The target is the HPr kinase/phosphorylase C-terminal domain-containing protein from Spiribacter.

Target sequence: MTQIPGTLVSVNGRGILLRGAAGMGKSDTVLMLLRDGHQLIADDAVDVTIAAGQLTGRSPAGTPGLLCLRGPGLFDVTRRFGPEATATSASIDWAVELTRERRPATSQTDWQSVVIAGIRIPQIALSPDRPVAELIQVLEVGTCD

Starting binder sequence: LPFIPMTPEEERELEEVFERLLREFKRLVREFGPPPDFTPEDTELLDDLATIAVYLRRAREAR

In silico complex, binder last:
Amino acid sequence: MTQIPGTLVSVNGRGILLRGAAGMGKSDTVLMLLRDGHQLIADDAVDVTIAAGQLTGRSPAGTPGLLCLRGPGLFDVTRRFGPEATATSASIDWAVELTRERRPATSQTDWQSVVIAGIRIPQIALSPDRPVAELIQVLEVGTCD
Amino acid sequence: LPFIPMTPEEERELEEVFERLLREFKRLVREFGPPPDFTPEDTELLDDLATIAVYLRRAREAR
């Protein structure tokens, strides 16, 4: 079991690992996804395991419903959005890096890959100035096989 | 309710546009494979879909 930094959400049954420095809009992205009926698995740190070549993430220390907000501090997702807004675990299927670094002035996507616990998964870089929650949802629906 | 207005008919029309564009995006991904190498056309379509999704969210929040 390996612990990694980041926030894990589930969208349509697939896990997206949100990465990025403090202040890059991870919590805002999570809140928008929760308002759209998706799930939080882990905020700030994710416990990662591997079974049959698949990555699984869980909340450390059994507190899966807590989201750290800069203003109010810890926020109880289950209390605000109901128990279906959290889950104890999810697969980790792809990642989003929130960053203000830009590619040259092309409109090409910034797809990459990242290795998590020996498993390569897709990663996309998105600026926090873009509609990140909507982009995540479109990318998940549009790329589902 | 705020004065921010999309009529129910306009909202339904925009949802229809979203669904058509999403079907087109899925077809392109099937034909050419999923990321990482979006074409410029795929990227433009993705941006249009995300923009429409923002407008639809705002319409729901405004009522």

All structures and outcomes below are predictions from a structural model, plausible but untested by experiment.

## Round 1

The binder mutations Leu22→Ile/Pro36→Val underperform the starting sequence in silico. Leu22, in helix 1, originally rests on target Val141, and Pro36, in the loop between the helices, on target Trp111. Both replacements branch close to the backbone and may fit less well, but the variant has no reliable pose to confirm this.

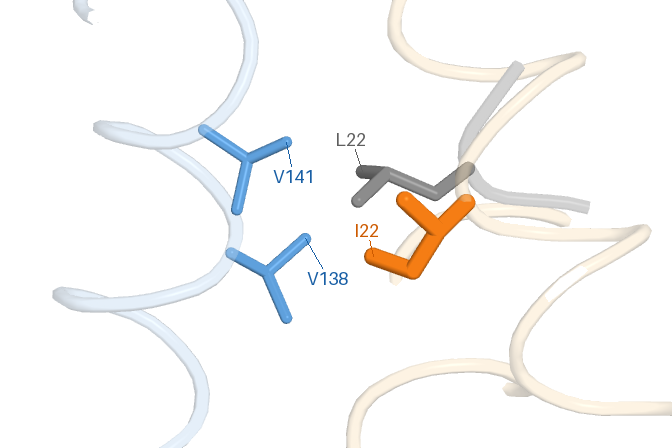
Leu22→Ile near target Val138 and Val141, with the old side chain gray, the new one orange and target residues blue. Throughout, dashed lines are the polar contacts of just the one model drawn; the description keeps to bonds found in a majority of the models.

## Round 2

Leu22→Gln/Pro40→His/Leu46→Tyr underperforms the parent sequence, the best design so far. In the parent, Leu46 of helix 2 nestles against target Leu135, Val138 and Leu139, while Pro40 has no steady partner. The variant cannot be placed confidently; tyrosine may crowd this hydrophobic patch, and polar glutamine may suit target Val141 poorly.

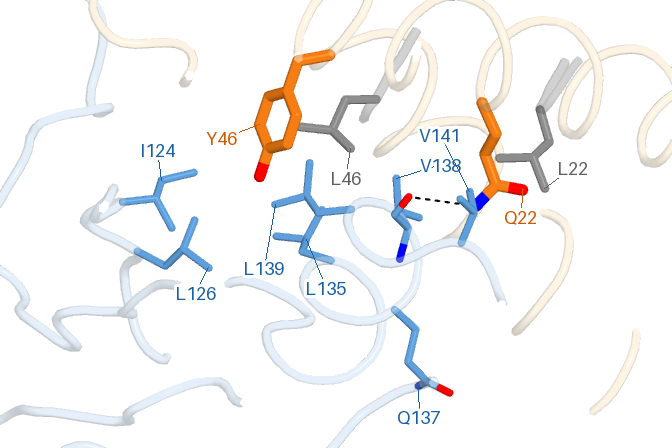
Leu46→Tyr and Leu22→Gln, with target Leu135, Val138, Leu139 and Val141.

## Round 3

With Arg57→Phe/Glu61→Lys, the binder underperforms in silico. Arg57 in helix 2 originally touches target Met32 and forms salt bridges with target Asp36 and Glu134, while Glu61 pairs with target Arg35. No dependable pose emerges, but removing one charge and reversing the other probably spoils this complementarity.

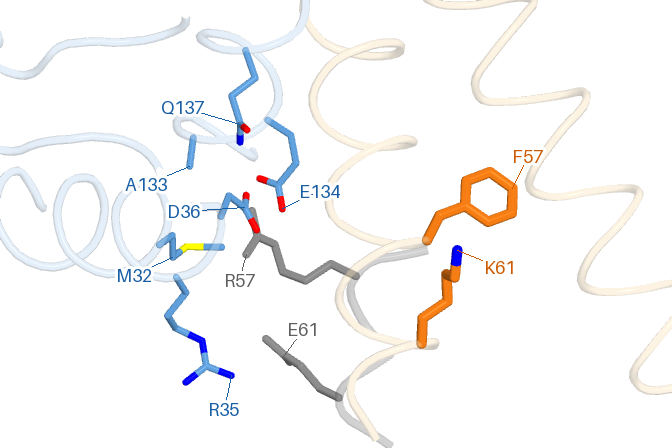
Arg57→Phe/Glu61→Lys overlaid on the parent's pose, near target Met32, Arg35, Asp36 and Glu134.

## Round 4

Phe38→Pro/Val54→Ser/Glu61→Ala underperforms the parent sequence. It replaces the loop's aromatic contact with target Leu139, the valine against target Pro131 and Glu134, and the charged partner of target Arg35. The variant's placement is uncertain, and no single mutation can be blamed.

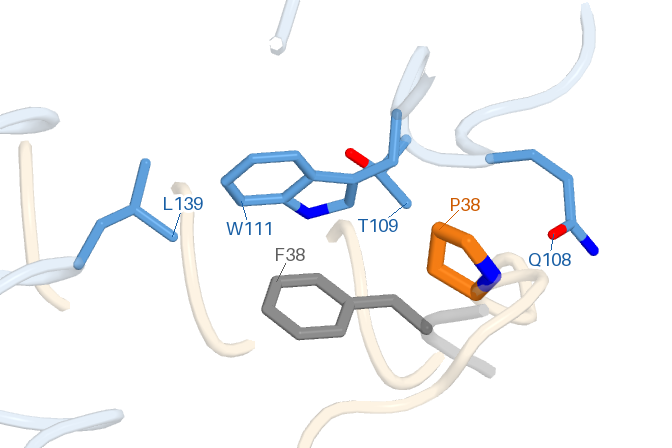
Phe38→Pro overlaid on the parent's pose, near target Trp111 and Leu139.

## Round 5

The combination Leu22→Met/Pro35→Ser/Arg57→Lys underperforms in silico. The parent's Pro35 lies against target Trp111, a ring-on-ring contact that serine cannot reproduce. Lysine keeps the charge at binder position 57 but may bridge two acids less readily than arginine. Both explanations are tentative without a trustworthy pose.

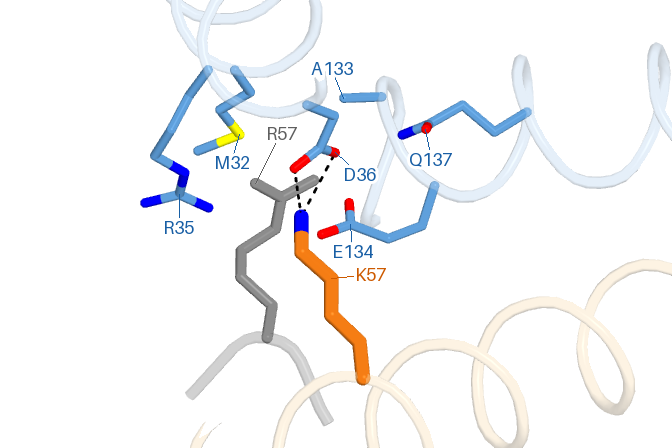
Arg57→Lys beside target Met32, Asp36 and Glu134.

## Round 6

Asp47→Leu outperforms the parent sequence in silico by a wide margin. In helix 2, the aspartate forms a salt bridge with target Arg130; leucine instead meets target Leu135. Binder Phe25 and Pro35 also gain contact with target Leu139, and Pro35 with target Pro122.

Leucine probably extends the hydrophobic surface of neighboring Leu46 and avoids the cost of drawing a charge out of water. A salt bridge can thus be worth less than a well-placed nonpolar side chain. The mutation is carried forward.

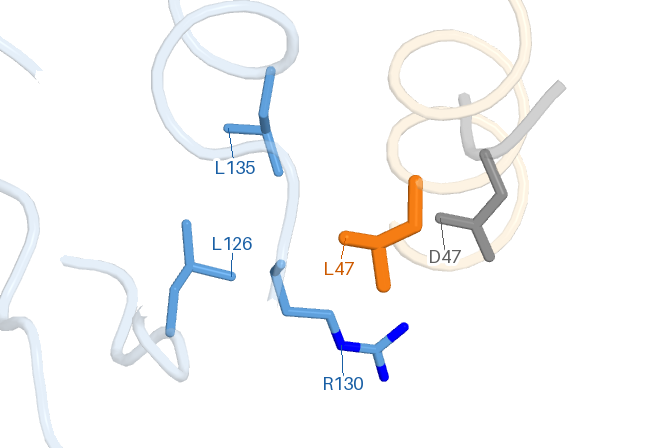
Asp47→Leu among target Leu126, Arg130 and Leu135.

## Round 7

Against the new parent sequence, Leu22→Val/Phe38→Leu/Glu61→Phe underperforms badly. Smaller side chains replace Leu22, on target Val141, and Phe38, on target Trp111 and Leu139, while phenylalanine cannot keep the salt bridge to target Arg35. Any of these may matter, as the model finds no convincing arrangement.

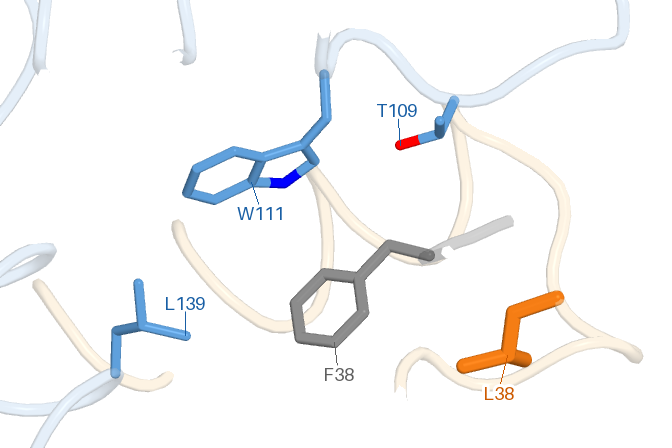
Phe38→Leu overlaid on the parent's pose, near target Thr109, Trp111 and Leu139.

## Round 8

Lys26→Asn/Leu47→Tyr/Ala53→Val greatly underperforms in silico. The binder sits differently: residue 47 trades target Leu135 for Ile124, Leu126, Arg130 and Leu139. Binder residue 26 leaves target Val141 and Gly142 to hydrogen-bond with the backbone of Val138 and Glu140, and residue 53 loses target Glu134. The larger helix 2 side chains may force this shift, so new contacts need not signal a better fit.

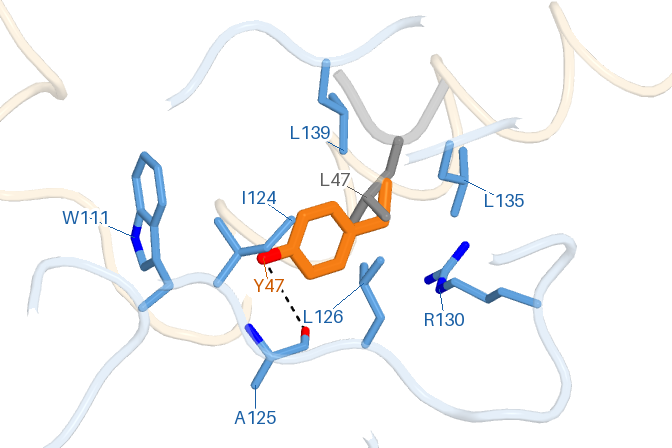
Leu47→Tyr with target Ile124, Leu126, Arg130, Leu135 and Leu139.

## Round 9

The pair Thr51→Val/Val54→Ser outperforms the parent sequence in silico and is kept. In helix 2, Thr51 only grazes target Pro131, whereas valine settles against it, plausibly because a methyl suits the ring better than a hydroxyl. Ser54 retains the contacts with target Pro131 and Glu134. Elsewhere, binder Arg57 gains target Met32 and binder Ala50 loses target Pro131. The credit cannot be divided between the mutations.

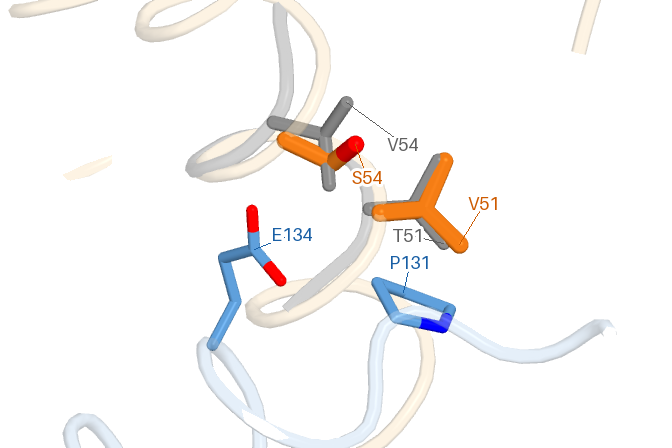
Thr51→Val/Val54→Ser beside target Pro131 and Glu134.

## Round 10

Val29→Leu/Pro36→Ile/Leu46→Val underperforms by a large margin. Binder residue 29 loses target Thr143, and the shortened residue 46 keeps target Leu135 and Leu139 but no longer reaches Val138, which binder Phe18 also leaves. Where Pro36 touches only target Pro122, isoleucine adds Trp111, Gln112 and Ser113. The broader loop contact apparently fails to offset losses along the helices, or is itself unfavorable.

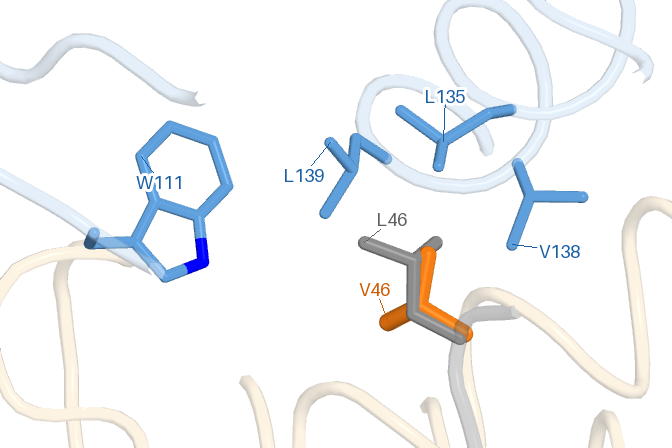
Leu46→Val with target Trp111, Leu135, Val138 and Leu139.

## Round 11

In silico, Leu22→Glu/Phe25→Leu/Arg57→Tyr severely underperforms the parent sequence. Its pose is unresolved, but the old contacts suggest several costs: a charge facing nonpolar target Val141, a smaller side chain over target Leu139 and Gly142, and no positive partner for target Asp36 and Glu134.

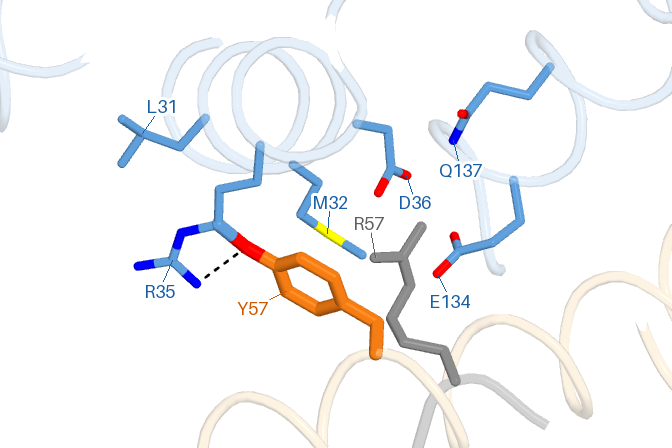
Arg57→Tyr near target Met32, Arg35, Asp36 and Glu134.

## Round 12

A binder carrying Pro35→Ala/Pro36→Asn/Arg57→Ile underperforms heavily. The two prolines together cover target Trp111, Pro122 and Leu139, and probably stiffen the loop. Isoleucine might still touch target Met32 but cannot make arginine's salt bridges. With no credible pose, these effects remain inferences.

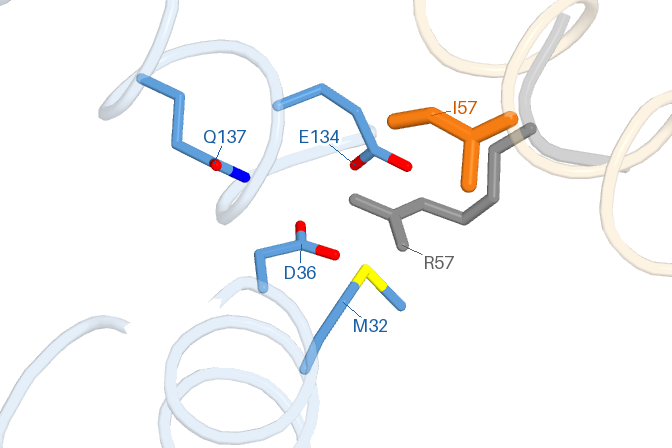
Arg57→Ile overlaid on the parent's pose, near target Met32, Asp36 and Glu134.

## Round 13

Phe25→Leu, on its own, greatly underperforms in silico. The parent's ring lies across target Leu139 and Gly142, and without it the binder cannot be positioned reliably. Glycine has no side chain and exposes a flat stretch of helix, which an aromatic ring probably covers better than leucine does. Hydrophobicity alone seems insufficient here.

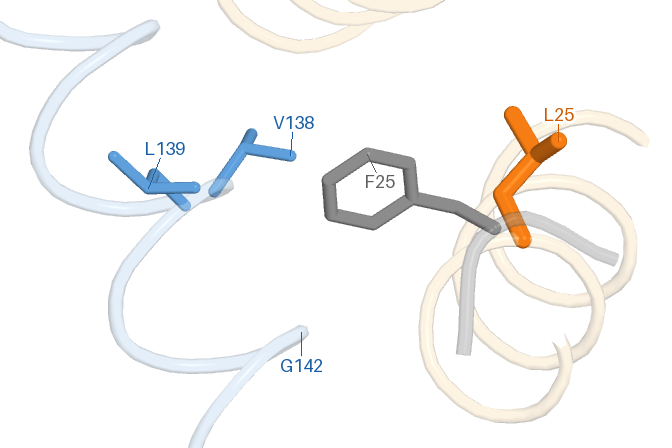
Phe25→Leu overlaid on the parent's pose, near target Val138, Leu139 and Gly142.

## Round 14

Lys26→Glu/Pro35→Leu markedly underperforms the parent sequence. Lys26 originally leans on target Val141 and Gly142, presumably through its long hydrocarbon stem, and Pro35 fits among target Trp111, Pro122 and Leu139. Glutamate shortens the stem and reverses the charge, while leucine may overfill the proline's site, though the new geometry is uncertain.

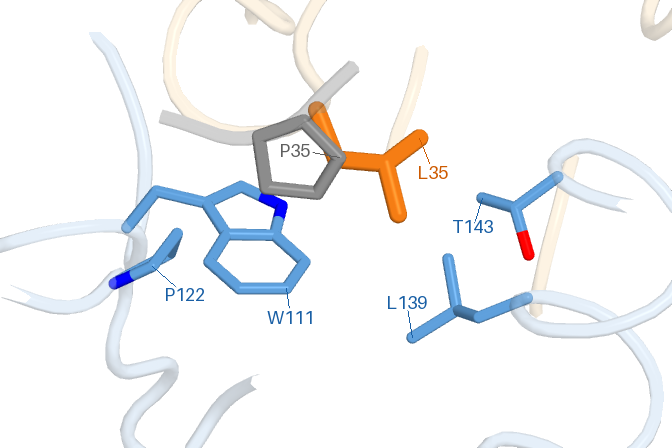
Pro35→Leu among target Trp111, Pro122, Leu139 and Thr143.

## Round 15

With Phe18→Val/Pro35→Leu/Phe38→Gln, the design underperforms sharply in silico. Besides Pro35, it gives up the helix 1 ring on target Val138 and the loop ring on target Trp111 and Leu139. Lost nonpolar coverage is a reasonable explanation, but no clear pose supports it.

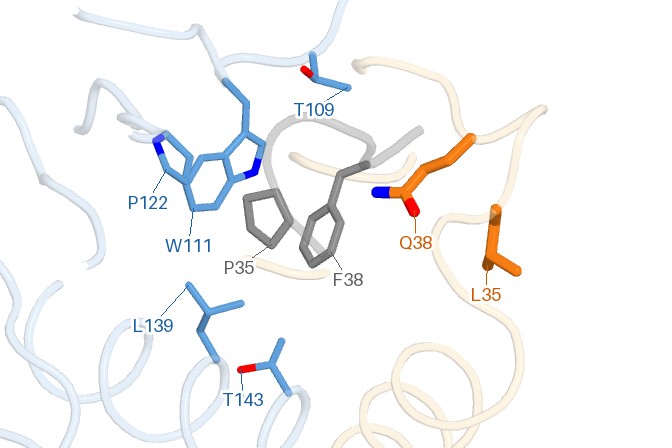
Pro35→Leu and Phe38→Gln overlaid on the parent's pose, near target Trp111, Pro122 and Leu139.

## Round 16

Leu1→Gly/Pro34→Arg/Glu44→Gln outperforms in silico and becomes the parent sequence. None of the old residues contacts the target steadily, and among the new ones only Arg34 does. From the loop it forms a salt bridge with target Glu140 and touches target Leu139 and Arg14, despite the latter's like charge.

Helix 1 contacts also shift: Leu22 moves from target Val141 to Gly142, Phe25 exchanges target Gly142 for Val138 and Thr143, and Phe18 loses target Val138. The salt bridge could explain the gain, but it is not tested alone.

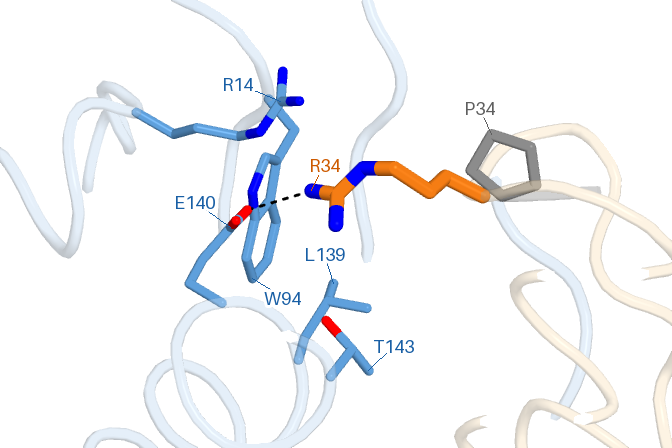
Pro34→Arg near target Arg14, Leu139 and Glu140.

## Round 17

Arg34→Phe/Pro40→Gln/Leu47→Gln underperforms this parent by a wide margin. Phe34 finds target Trp94, Trp111 and Thr143 but forfeits the bridge to Glu140, while binder residue 40 stays peripheral. Gln47 hydrogen-bonds to target Arg130 instead of resting on Leu135. This resembles the original Asp47 and fits the idea that a polar link is a poor substitute for leucine's contact.

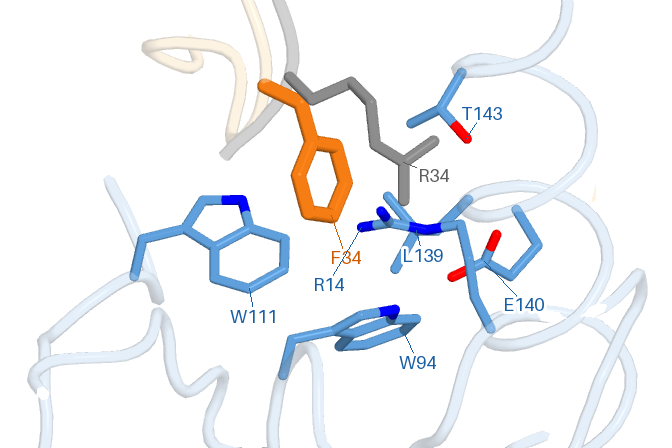
Arg34→Phe with target Trp94, Trp111, Glu140 and Thr143.

## Round 18

Phe32→His/Phe38→Leu/Val51→Thr outperforms the parent sequence in silico, and all three mutations are kept. Binder residue 32 has no steady contact before or after, Leu38 preserves the contact with target Trp111, and the restored Thr51 merely brushes target Arg130 and Pro131. Binder Phe18 regains target Val138 and Gln44 reaches target Thr109, while Val29 loses target Thr143 and Arg34 loses target Leu139. These contacts do not clearly explain the gain, but Val51 appears dispensable here.

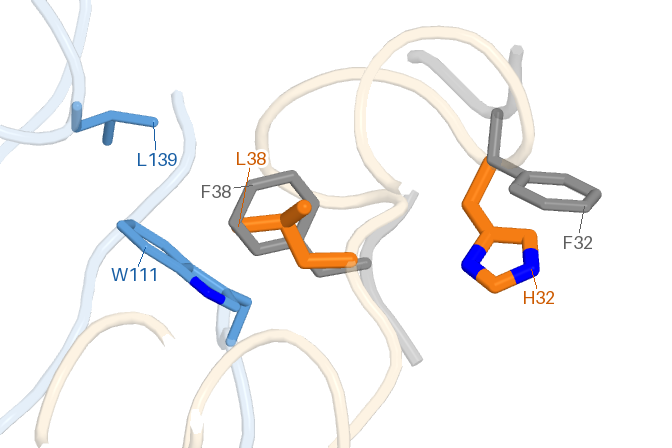
Phe38→Leu and Phe32→His, with target Trp111 and Leu139.

## Round 19

Pro36→Ile/Pro40→Gln strongly underperforms in silico. As in round 10, Ile36 spreads from target Pro122 onto Trp111, Gln112 and Ser113, while binder residue 40 remains at the fringe. Binder Phe25 and Lys26 slip from target Thr143 toward Gly142, which binder Leu22 loses. Removing the prolines may loosen the backbone that positions the helices.

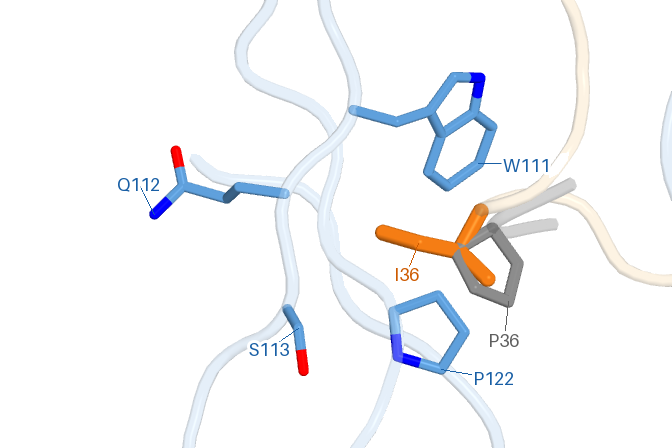
Pro36→Ile beside target Trp111, Gln112, Ser113 and Pro122.

## The final design

The best design comes from round 18 and far outperforms the start in silico. It carries Leu1→Gly/Phe32→His/Pro34→Arg/Phe38→Leu/Glu44→Gln/Asp47→Leu/Val54→Ser.

Final sequence: GPFIPMTPEEERELEEVFERLLREFKRLVREHGRPPDLTPEDTQLLLDLATIASYLRRAREAR

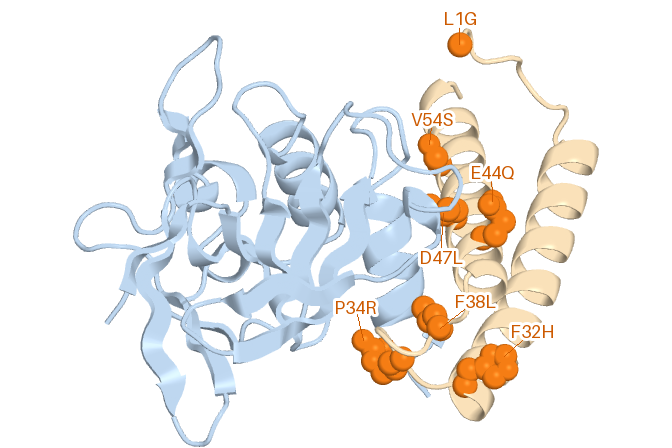
The final complex, with the target pale blue, the binder pale orange and side chains that differ from the start as orange spheres.

## What the predictions favor

The predictions favor nonpolar coverage of the target helix bearing Leu135, Val138 and Leu139. The clearest evidence comes from single mutations: leucine over aspartate at binder position 47, and phenylalanine over leucine at 25. Combined mutations also support keeping the binder's Phe18, Leu22, Lys26 and Leu46.

In the binder's loop, the preferred designs hold Pro35 and Pro36 against the patch around target Trp111 and Pro122, with leucine or phenylalanine at 38. Around this core they match charges: binder Arg34 with target Glu140, binder Arg57 with target Glu134, and binder Glu61 with target Arg35. Binder positions 51 and 54 tolerate small polar side chains.

The predictions argue against polar residues or bulky tyrosine in the hydrophobic center, replacing the prolines at 35 and 36, and removing the flanking salt bridges.